# Shaping an antibody interface against an SCP-2 family protein

The starting design is an antibody Fv that sits across the helices and a neighbouring strand of an SCP-2 sterol transfer family protein from Actinomycetes. All structures and binding outcomes here are computed, not measured.

Target: MGVFKDEDEVYRYLGKIFQVSLADPELGPKLRKVGSVLKLNQTDPESTIVIDFGEGVVQLGREGGTPVTRPIDAELEMLADTAHRFWLGKVNVALAMARGQIKTKGKVSAVMKVVPITKPLFGTYEDILREAGRADLVDAVN

Starting design: VH: QVQLQESGPGLVKPSQTLSLTCSFSGFSLSSRFVMVGWIRQPSGKGLEWLAYINYKDTKYYNPSLKSRLTISKDTSKNQVSLKITSVTAADTAVYFCARAYLYYLDYWGQGTLVTVSS VL: DIQMTQSTSSLSASVGDRVTITCRASQRIGTLLAWYQQKPGKAVKLLIYYISSLQSGVPSRFSGSGSGTDYTLTISSLQQEDFATYFCQQGFNLPVTFGQGTKLEIK

Modelled complex:
């Protein structure tokens, strides 16, 4: 039904954009200064990504990596397709929250501080998909 | 197959400009995930990062040497160059070029020795 | 600048031993740590990125772990070809910095 067949695809693409953001020599420091700790719960498929922008840690739902240890500032729930569309630059976060497409528990400000810093990464997310041979996922949202 | 190879003068006199060229194949400097960089290693010592250049010609320099470093690229030749001005004996080292993917240096050249001596 | 410290400069071990090399960062660097192998006369080789991910072609006897400021590289059963110097590196902030290196000598 959605654009991702399983949670491994979610982590491969959505997880990667978070890793890329933290490693970016200009955006990484800006995200660290904001320092939000966000828990992202996607559905269809079910998946979980926890990001500590301050300490530069991305935890993808499965065990075996470095865990996030700081308290969560905000927990978000959305369709995996909504997260995908966000990284393609197709989602206004404030509007999506108002319409119930993104449900938020905790400090909304921790989310909204990160959002403007992510704008330069929309093209980067598209490049991740194209380099993986998944240009179909770019086209699927138009 | 990704390959990088350094070329340089071998011997440079103090106060002169050291010029190095990195020729690479198996990739182009067209992806936002990739940079080409320079790292040096004085004899018996650790690695010192010097500079990166990316696909948009954005340049990053080690602040400790920034005033003396110039990195440049020639995309049509798959080459990246580094110049170090006003060299001294402290600039004697093996110089490596390497590809950075994101933050890590996944492919390196074998290095070229540059000696600064009168 | 973030300083990377490898407190052991030289380590001797025998073929078959389990070897652990340590690296400490002067501040937290998250997952942005890599390990490199340098052999005389050869290009430097990436072994591990993101703390524990093996680069393609690296034998499974190599593994990485750590968090916060303390990181380790482990060779589970040392082989003759593992004689080399090993460096850690942080990619959290520029300038990129490396540990001083740990030379592994095979008895």
């Amino acid at each position: 039904m959605g654009v991702f067949k399983d949670e491994d695809e979610v982590y491969r693409y959505l997880g990667k954009i978070f890793q890329v953001s933290l490693a970016d020599p200009e955006l990484g420091p800006k995200l660290r200064k904001v320092g939000s700790v966000l828990k992202l719960n996607q559905t269809d498929p079910e998946s979980t990504i926890v990001i500590d922008f301050g300490e530069g840690v991305v935890q993808l739902g499965r065990e075996g990596g470095t865990p996030v240890t700081r308290p969560i500032d905000a927990e978000l729930e959305m369709l995996a397709d909504t997260a995908h569309r966000f990284w393609l630059g197709k989602v206004n976060v404030a509007l999506a929250m108002a319409r119930g497409q993104i449900k938020t528990k905790g400090k909304v400000s921790a989310v909204m501080k990160v959002v403007p810093i992510t704008k330069p990464l929309f093209g980067t997310y598209e490049d991740i998909l194209r380099e993986a041979g998944r240009a179909d996922l770019v086209d699927a949202v138009n | 197959q990704v390959q990088l190879q350094e070329s340089g003068p071998g011997l440079v006199k103090p106060s002169q400009t050291l010029s190095l060229t990195c020729s690479f194949s198996g990739f182009s400097l067209s992806s936002r995930f990739v940079m080409v960089g320079w790292i040096r290693q004085p004899s018996g010592k650790g690695l010192e990062w010097l500079a990166y250049i990316n696909y948009k010609d954005t340049k990053y320099y080690n602040p400790s040497l920034k005033s003396r470093l110039t990195i440049s690229k020639d995309t049509s030749k798959n080459q990246v160059s580094l110049k170090i001005t006003s060299v001294t004996a402290a600039d004697t080292a093996v110089y490596f070029c390497a590809r950075a993917y994101l933050y890590y240096l996944d492919y390196w050249g074998q290095g070229t020795l540059v000696t600064v001596s009168s | 600048d973030i300083q990377m410290t490898q407190s052991t400069s030289s380590l001797s071990a025998s073929v078959g031993d389990r070897v652990t090399i340590t690296c400490r960062a002067s501040q937290r660097i998250g997952t942005l740590l890599a390990w490199y192998q340098q052999k005389p006369g050869k290009a430097v080789k990436l072994l591990i990125y993101y703390i524990s991910s093996l680069q393609s072609g690296v034998p499974s006897r190599f593994s990485g772990s750590g968090s916060g400021t303390d990181y380790t590289l482990t060779i589970s059963s040392l082989q003759q070809e593992d004689f080399a110097t090993y460096f850690c590196q942080q990619g959290f902030n520029l300038p990129v910095t490396f540990g001083q290196g740990t030379k592994l000598e095979i008895k």

Numbering runs sequentially along each chain; antibody residues are marked VH or VL. VH Arg32 and VH Phe33 rest on the target helix spanning Thr124 to Glu131, while CDR-H3 faces the helix bearing target Lys16, Val20 and Ala23. CDR-L1 pairs with the backbone of target Glu55 and Gly56, and CDR-L3 reaches target Pro25 and Arg32. Each step makes one replacement in the running best, initially the starting design.

## The CDR3 loops

Step 1 puts leucine in place of VL Asn93, which hydrogen-bonds to target Arg32. With this leucine, the binder is predicted to underperform the running best. Leucine only grazes the arginine, and VL Leu94 loses its packing on target Pro25. A polar partner probably suits the charged arginine better, and asparagine stays.

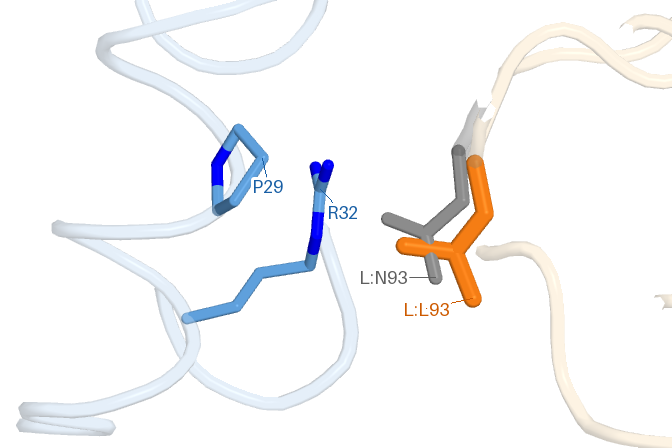
Leucine (orange) in place of VL Asn93 (gray), with target Pro29 and Arg32 (blue). In every panel, a dashed line is a polar contact in that particular model; only those that persist from model to model count as bonds in the text.

Step 2 puts glycine in place of VH Leu102, which rests against target Val20. Predicted engagement improves, and the glycine is carried forward. It merely brushes target Ala23, and VL Phe92 stops packing on target Glu55. These contacts do not explain the gain; the loop may settle more easily with less bulk.

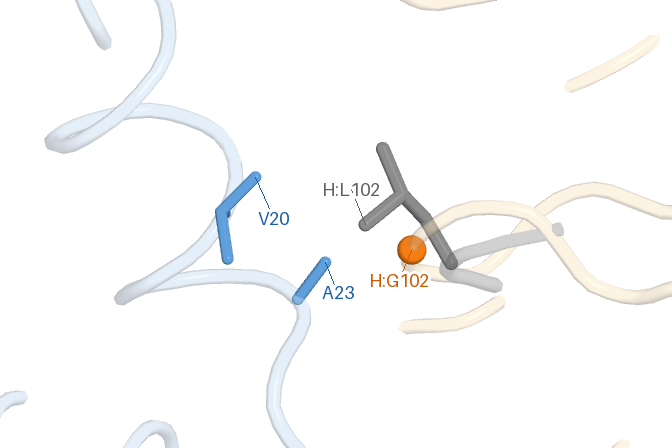
Glycine in place of VH Leu102, with target Val20 and Ala23.

Step 3 tries threonine in place of VL Leu94, which lies against target Pro25. The variant is predicted to perform worse than the running best and is set aside. Threonine finds no lasting contact, and VH Tyr60 loses its hydrogen bond to target Glu26. The shorter side chain probably cannot cover the nonpolar proline ring.

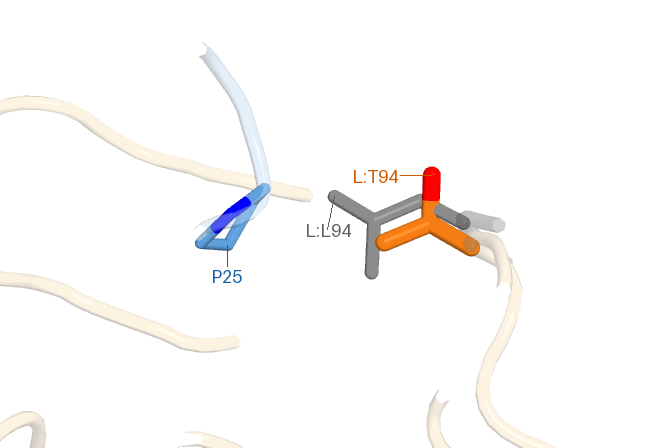
Threonine in place of VL Leu94, with target Pro25.

Step 4 puts tyrosine in place of VL Phe92, which packs against target Arg32 and hydrogen-bonds to it through the backbone. Modelled binding gets worse, so phenylalanine stays. Tyrosine keeps both interactions and adds a hydrogen bond to the target Gly54 backbone, but VH Phe33 leaves target Val20. The new bond may not repay the cost of stripping water from the hydroxyl.

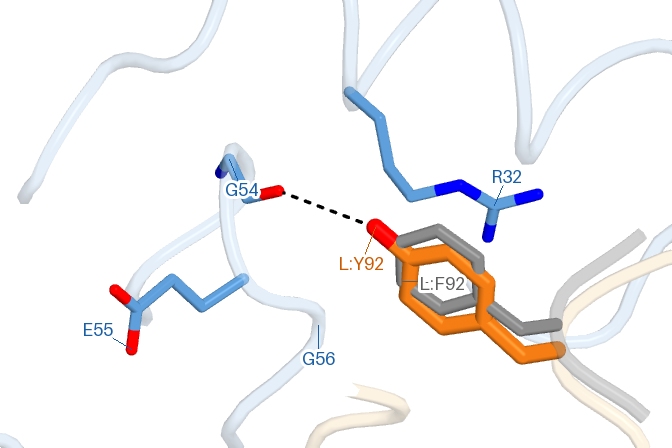
Tyrosine in place of VL Phe92, with target Arg32, Gly54, Glu55 and Gly56.

## CDR-L1 and CDR-H2

Step 5 places asparagine in place of VL Thr31, which packs on target Val57 and hydrogen-bonds to the target Gly56 backbone through both backbone and side chain. With asparagine included, the binder is expected to outbind the running best, and the replacement is kept. The backbone pairing and packing persist, while the side chain now bonds to the target Val58 backbone. Reaching farther along the strand probably anchors the loop better.

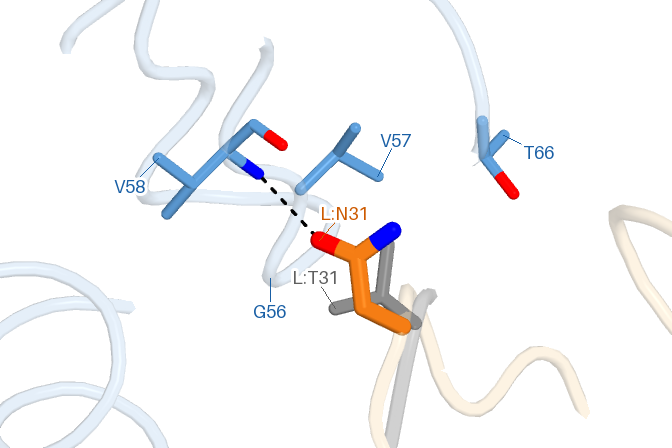
Asparagine in place of VL Thr31, with target Gly56, Val57, Val58 and Thr66.

Step 6 tries serine in place of VH Thr58, which only skims target Glu26. Computed engagement is comparable to the running best, which keeps its threonine. Serine is just as peripheral, which likely explains the tolerance. Elsewhere, VL Phe92 regains target Glu55, while hydrogen bonds from VH Tyr101 to target Lys16 and from VL Gly66 to target Thr66 disappear.

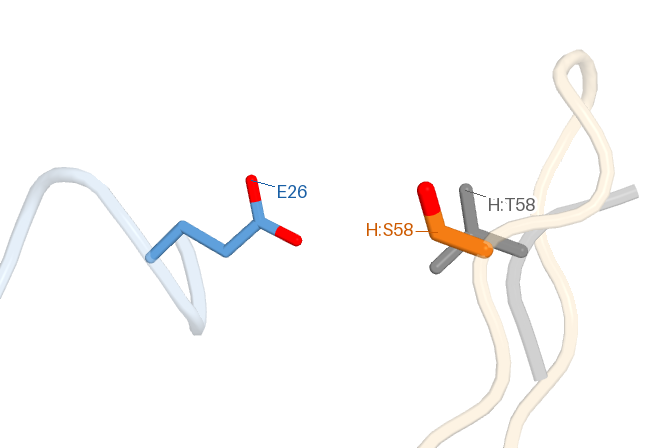
Serine in place of VH Thr58, with target Glu26.

Step 7 puts tyrosine in place of VL Gly30, whose backbone hydrogen-bonds to that of target Glu55. The variant is predicted to perform far worse and is dropped. No reliable bound arrangement emerges, so its contacts cannot be read. A ring may not fit here, or the loop may need backbone angles that favor glycine.

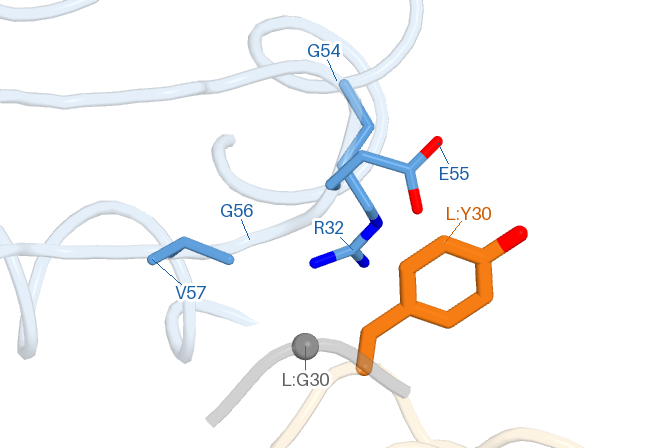
Tyrosine in place of VL Gly30, with target Arg32 and Gly54 through Val57.

## Around target Arg32, Lys16 and Pro25

Step 8 tries serine in place of VL Phe92, whose ring lies on target Arg32. Predicted binding gets worse, and the running best stands. The backbone hydrogen bond survives, but the packing goes, as do the bonds from VL Asn93 to target Arg32 and from VH Tyr101 to target Lys16. Serine is probably too small to support the long arginine side chain.

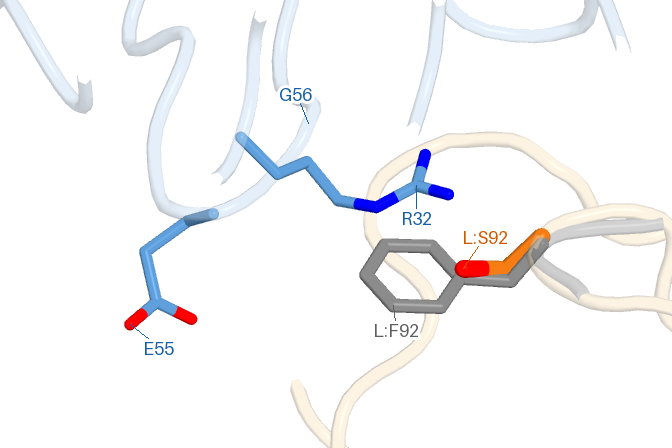
Serine in place of VL Phe92, with target Arg32, Glu55 and Gly56.

Step 9 puts phenylalanine in place of VH Tyr101, a hydrogen-bond partner of target Lys16. With this replacement, the binder is expected to underperform the running best, so tyrosine stays. The ring hardly meets the lysine, and VH Arg32 stops packing on target Asp127. The missing hydroxyl is a plausible cause, although step 6 loses the same bond without a net penalty.

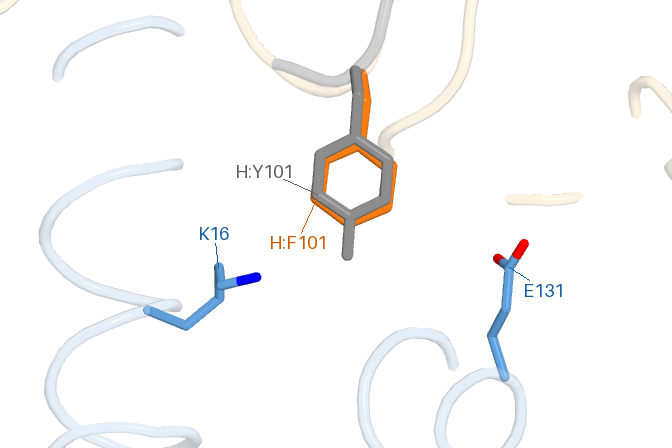
Phenylalanine in place of VH Tyr101, with target Lys16 and Glu131.

Step 10 tries glycine in place of VL Phe92, the packing partner of target Arg32. Modelled engagement falls sharply, and the variant is set aside. Only the backbone hydrogen bond remains at this position. Serine also loses the packing, so glycine's larger penalty may reflect added loop flexibility.

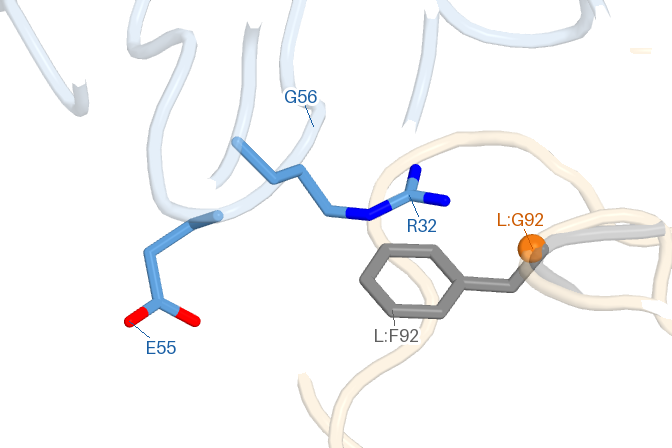
Glycine in place of VL Phe92, with target Arg32, Glu55 and Gly56.

Step 11 puts glycine in place of VL Leu94, which covers target Pro25. The variant is predicted to perform far worse, so leucine stays. Glycine holds no stable contact. VL Phe92 picks up target Glu55, but VH Arg32 loses its packing on target Asp127, and VH Tyr60 and VH Tyr101 lose their bonds to target Glu26 and Lys16. Together with step 3, this suggests that leucine helps seat the wider interface.

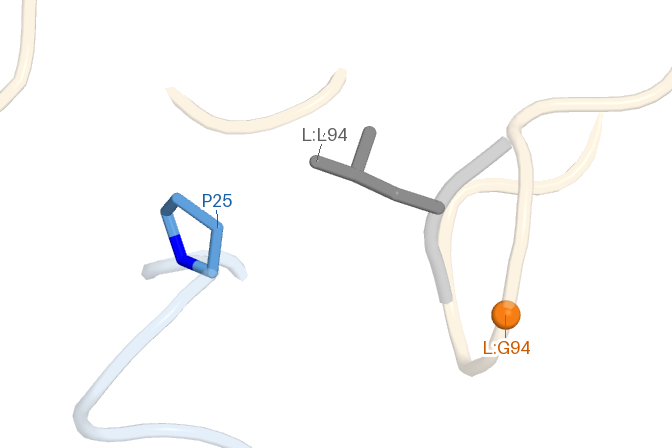
Glycine in place of VL Leu94, with target Pro25.

## The CDR1 loops

Step 12 tries aspartate in place of VH Phe33, which nestles against target Thr124, Asp127, Ile128 and Glu131. Computed binding gets much worse, and phenylalanine is retained. Aspartate packs only on target Val20, and the bond from VH Tyr60 to target Glu26 is lost. The likely cost is twofold: a broad ring disappears, and a negative charge arrives near acidic target residues.

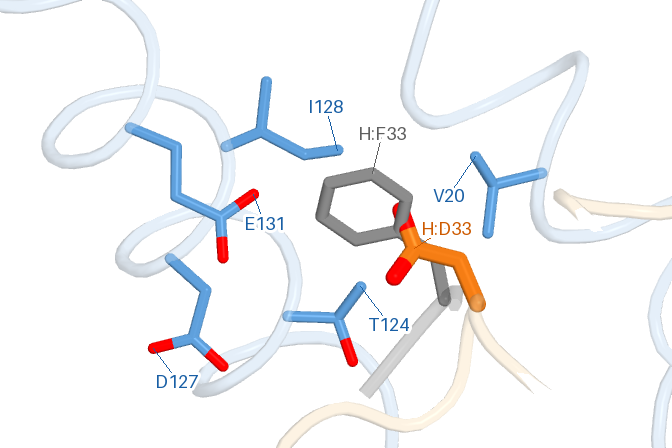
Aspartate in place of VH Phe33, with target Val20, Thr124, Asp127, Ile128 and Glu131.

Step 13 puts histidine in place of VL Gly30, the backbone partner of target Glu55. With histidine, the binder is predicted to fall far below the running best, so glycine stays. As with tyrosine, the binding geometry is uncertain. Both results suggest a tight space or a turn that depends on glycine.

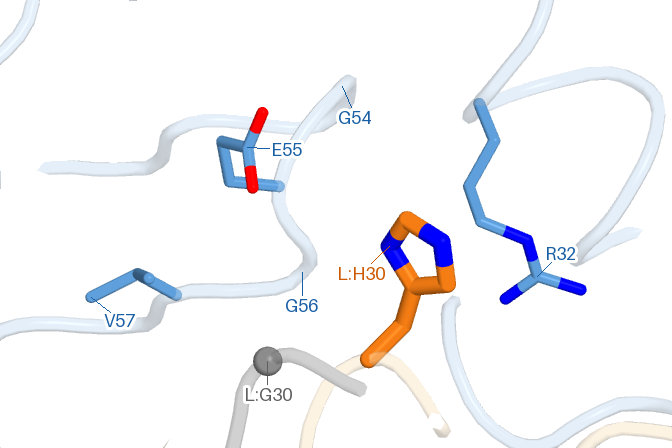
Histidine in place of VL Gly30, with target Arg32 and Gly54 through Val57.

## CDR-H3 and the neighbouring VL loops

Step 14 tries glycine in place of VH Tyr103, which leans on target Ala23. Predicted engagement improves, and this variant becomes the running best. Glycine makes only faint contact with the alanine, but VL Leu32 now packs on target Leu22. Removing the ring may let VL settle closer to the helix.

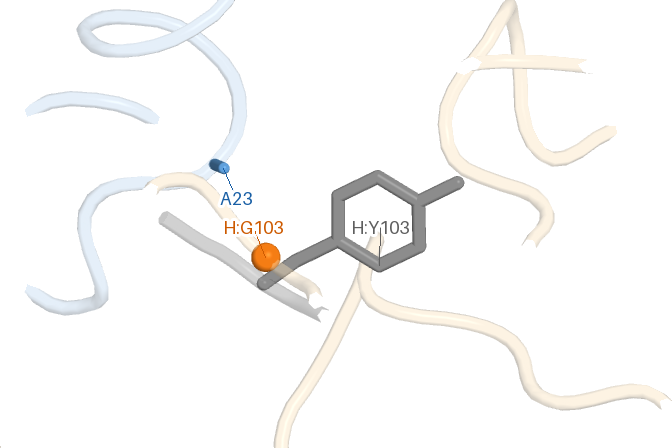
Glycine in place of VH Tyr103, with target Ala23.

Step 15 puts serine in place of VL Asn31, which bonds to the backbone of target Gly56 and Val58 and packs on target Val57. The variant is predicted to perform on par with the running best, and asparagine is kept. Serine loses the packing but preserves the hydrogen bonds, suggesting that they matter more.

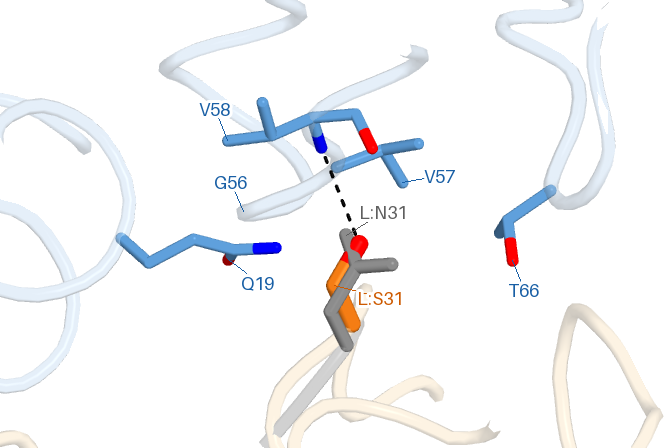
Serine in place of VL Asn31, with target Gln19, Gly56, Val57, Val58 and Thr66.

Step 16 tries isoleucine in place of VL Phe92, which holds target Arg32 by packing and a backbone hydrogen bond. Modelled binding stays about where it was, and phenylalanine remains. Isoleucine reproduces both interactions, so nonpolar bulk appears sufficient without an aromatic ring.

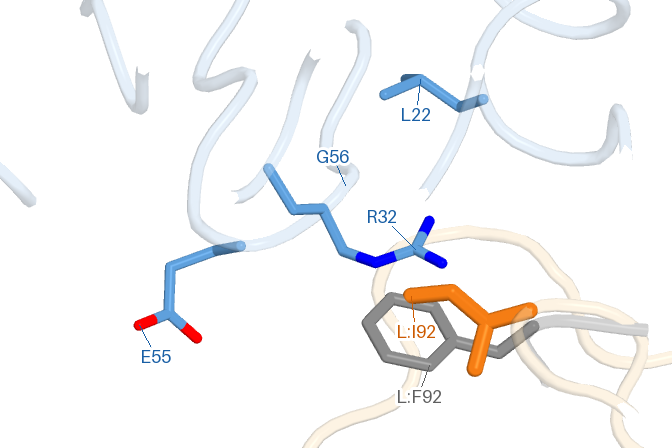
Isoleucine in place of VL Phe92, with target Leu22, Arg32, Glu55 and Gly56.

## The whole interface

The overall best design comes from step 14, with glycine in place of both VH Leu102 and VH Tyr103, and asparagine in place of VL Thr31. It is predicted to bind far better than the starting design, and its interface is modelled with confidence.

Final design: VH: QVQLQESGPGLVKPSQTLSLTCSFSGFSLSSRFVMVGWIRQPSGKGLEWLAYINYKDTKYYNPSLKSRLTISKDTSKNQVSLKITSVTAADTAVYFCARAYGGYLDYWGQGTLVTVSS VL: DIQMTQSTSSLSASVGDRVTITCRASQRIGNLLAWYQQKPGKAVKLLIYYISSLQSGVPSRFSGSGSGTDYTLTISSLQQEDFATYFCQQGFNLPVTFGQGTKLEIK

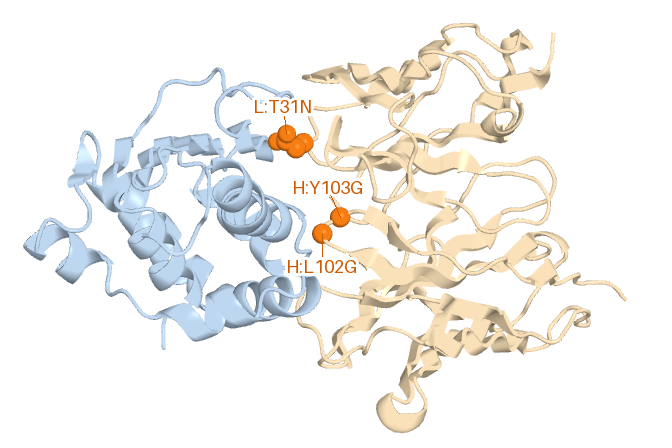
The final complex, with the target pale blue, the binder pale orange and the side chains that differ from the start as orange spheres.

The predictions favor substantial nonpolar side chains at the packing sites: phenylalanine at VH 33 against the helix around target Ile128, leucine at VL 94 over target Pro25, and phenylalanine or isoleucine at VL 92 along target Arg32. Among polar partners, they favor asparagine or serine at VL 31 for the target strand, asparagine at VL 93 for target Arg32, and tyrosine at VH 101, which in the final model packs on target Lys16 rather than hydrogen-bonding to it.

Glycine is favored at VL 30, VH 102 and VH 103, where bulk seems to hinder the fit. The replacements to avoid, on these predictions, are rings at VL 30, an acid at VH 33, small residues at VL 92 or VL 94, and an added hydroxyl on the VL 92 ring.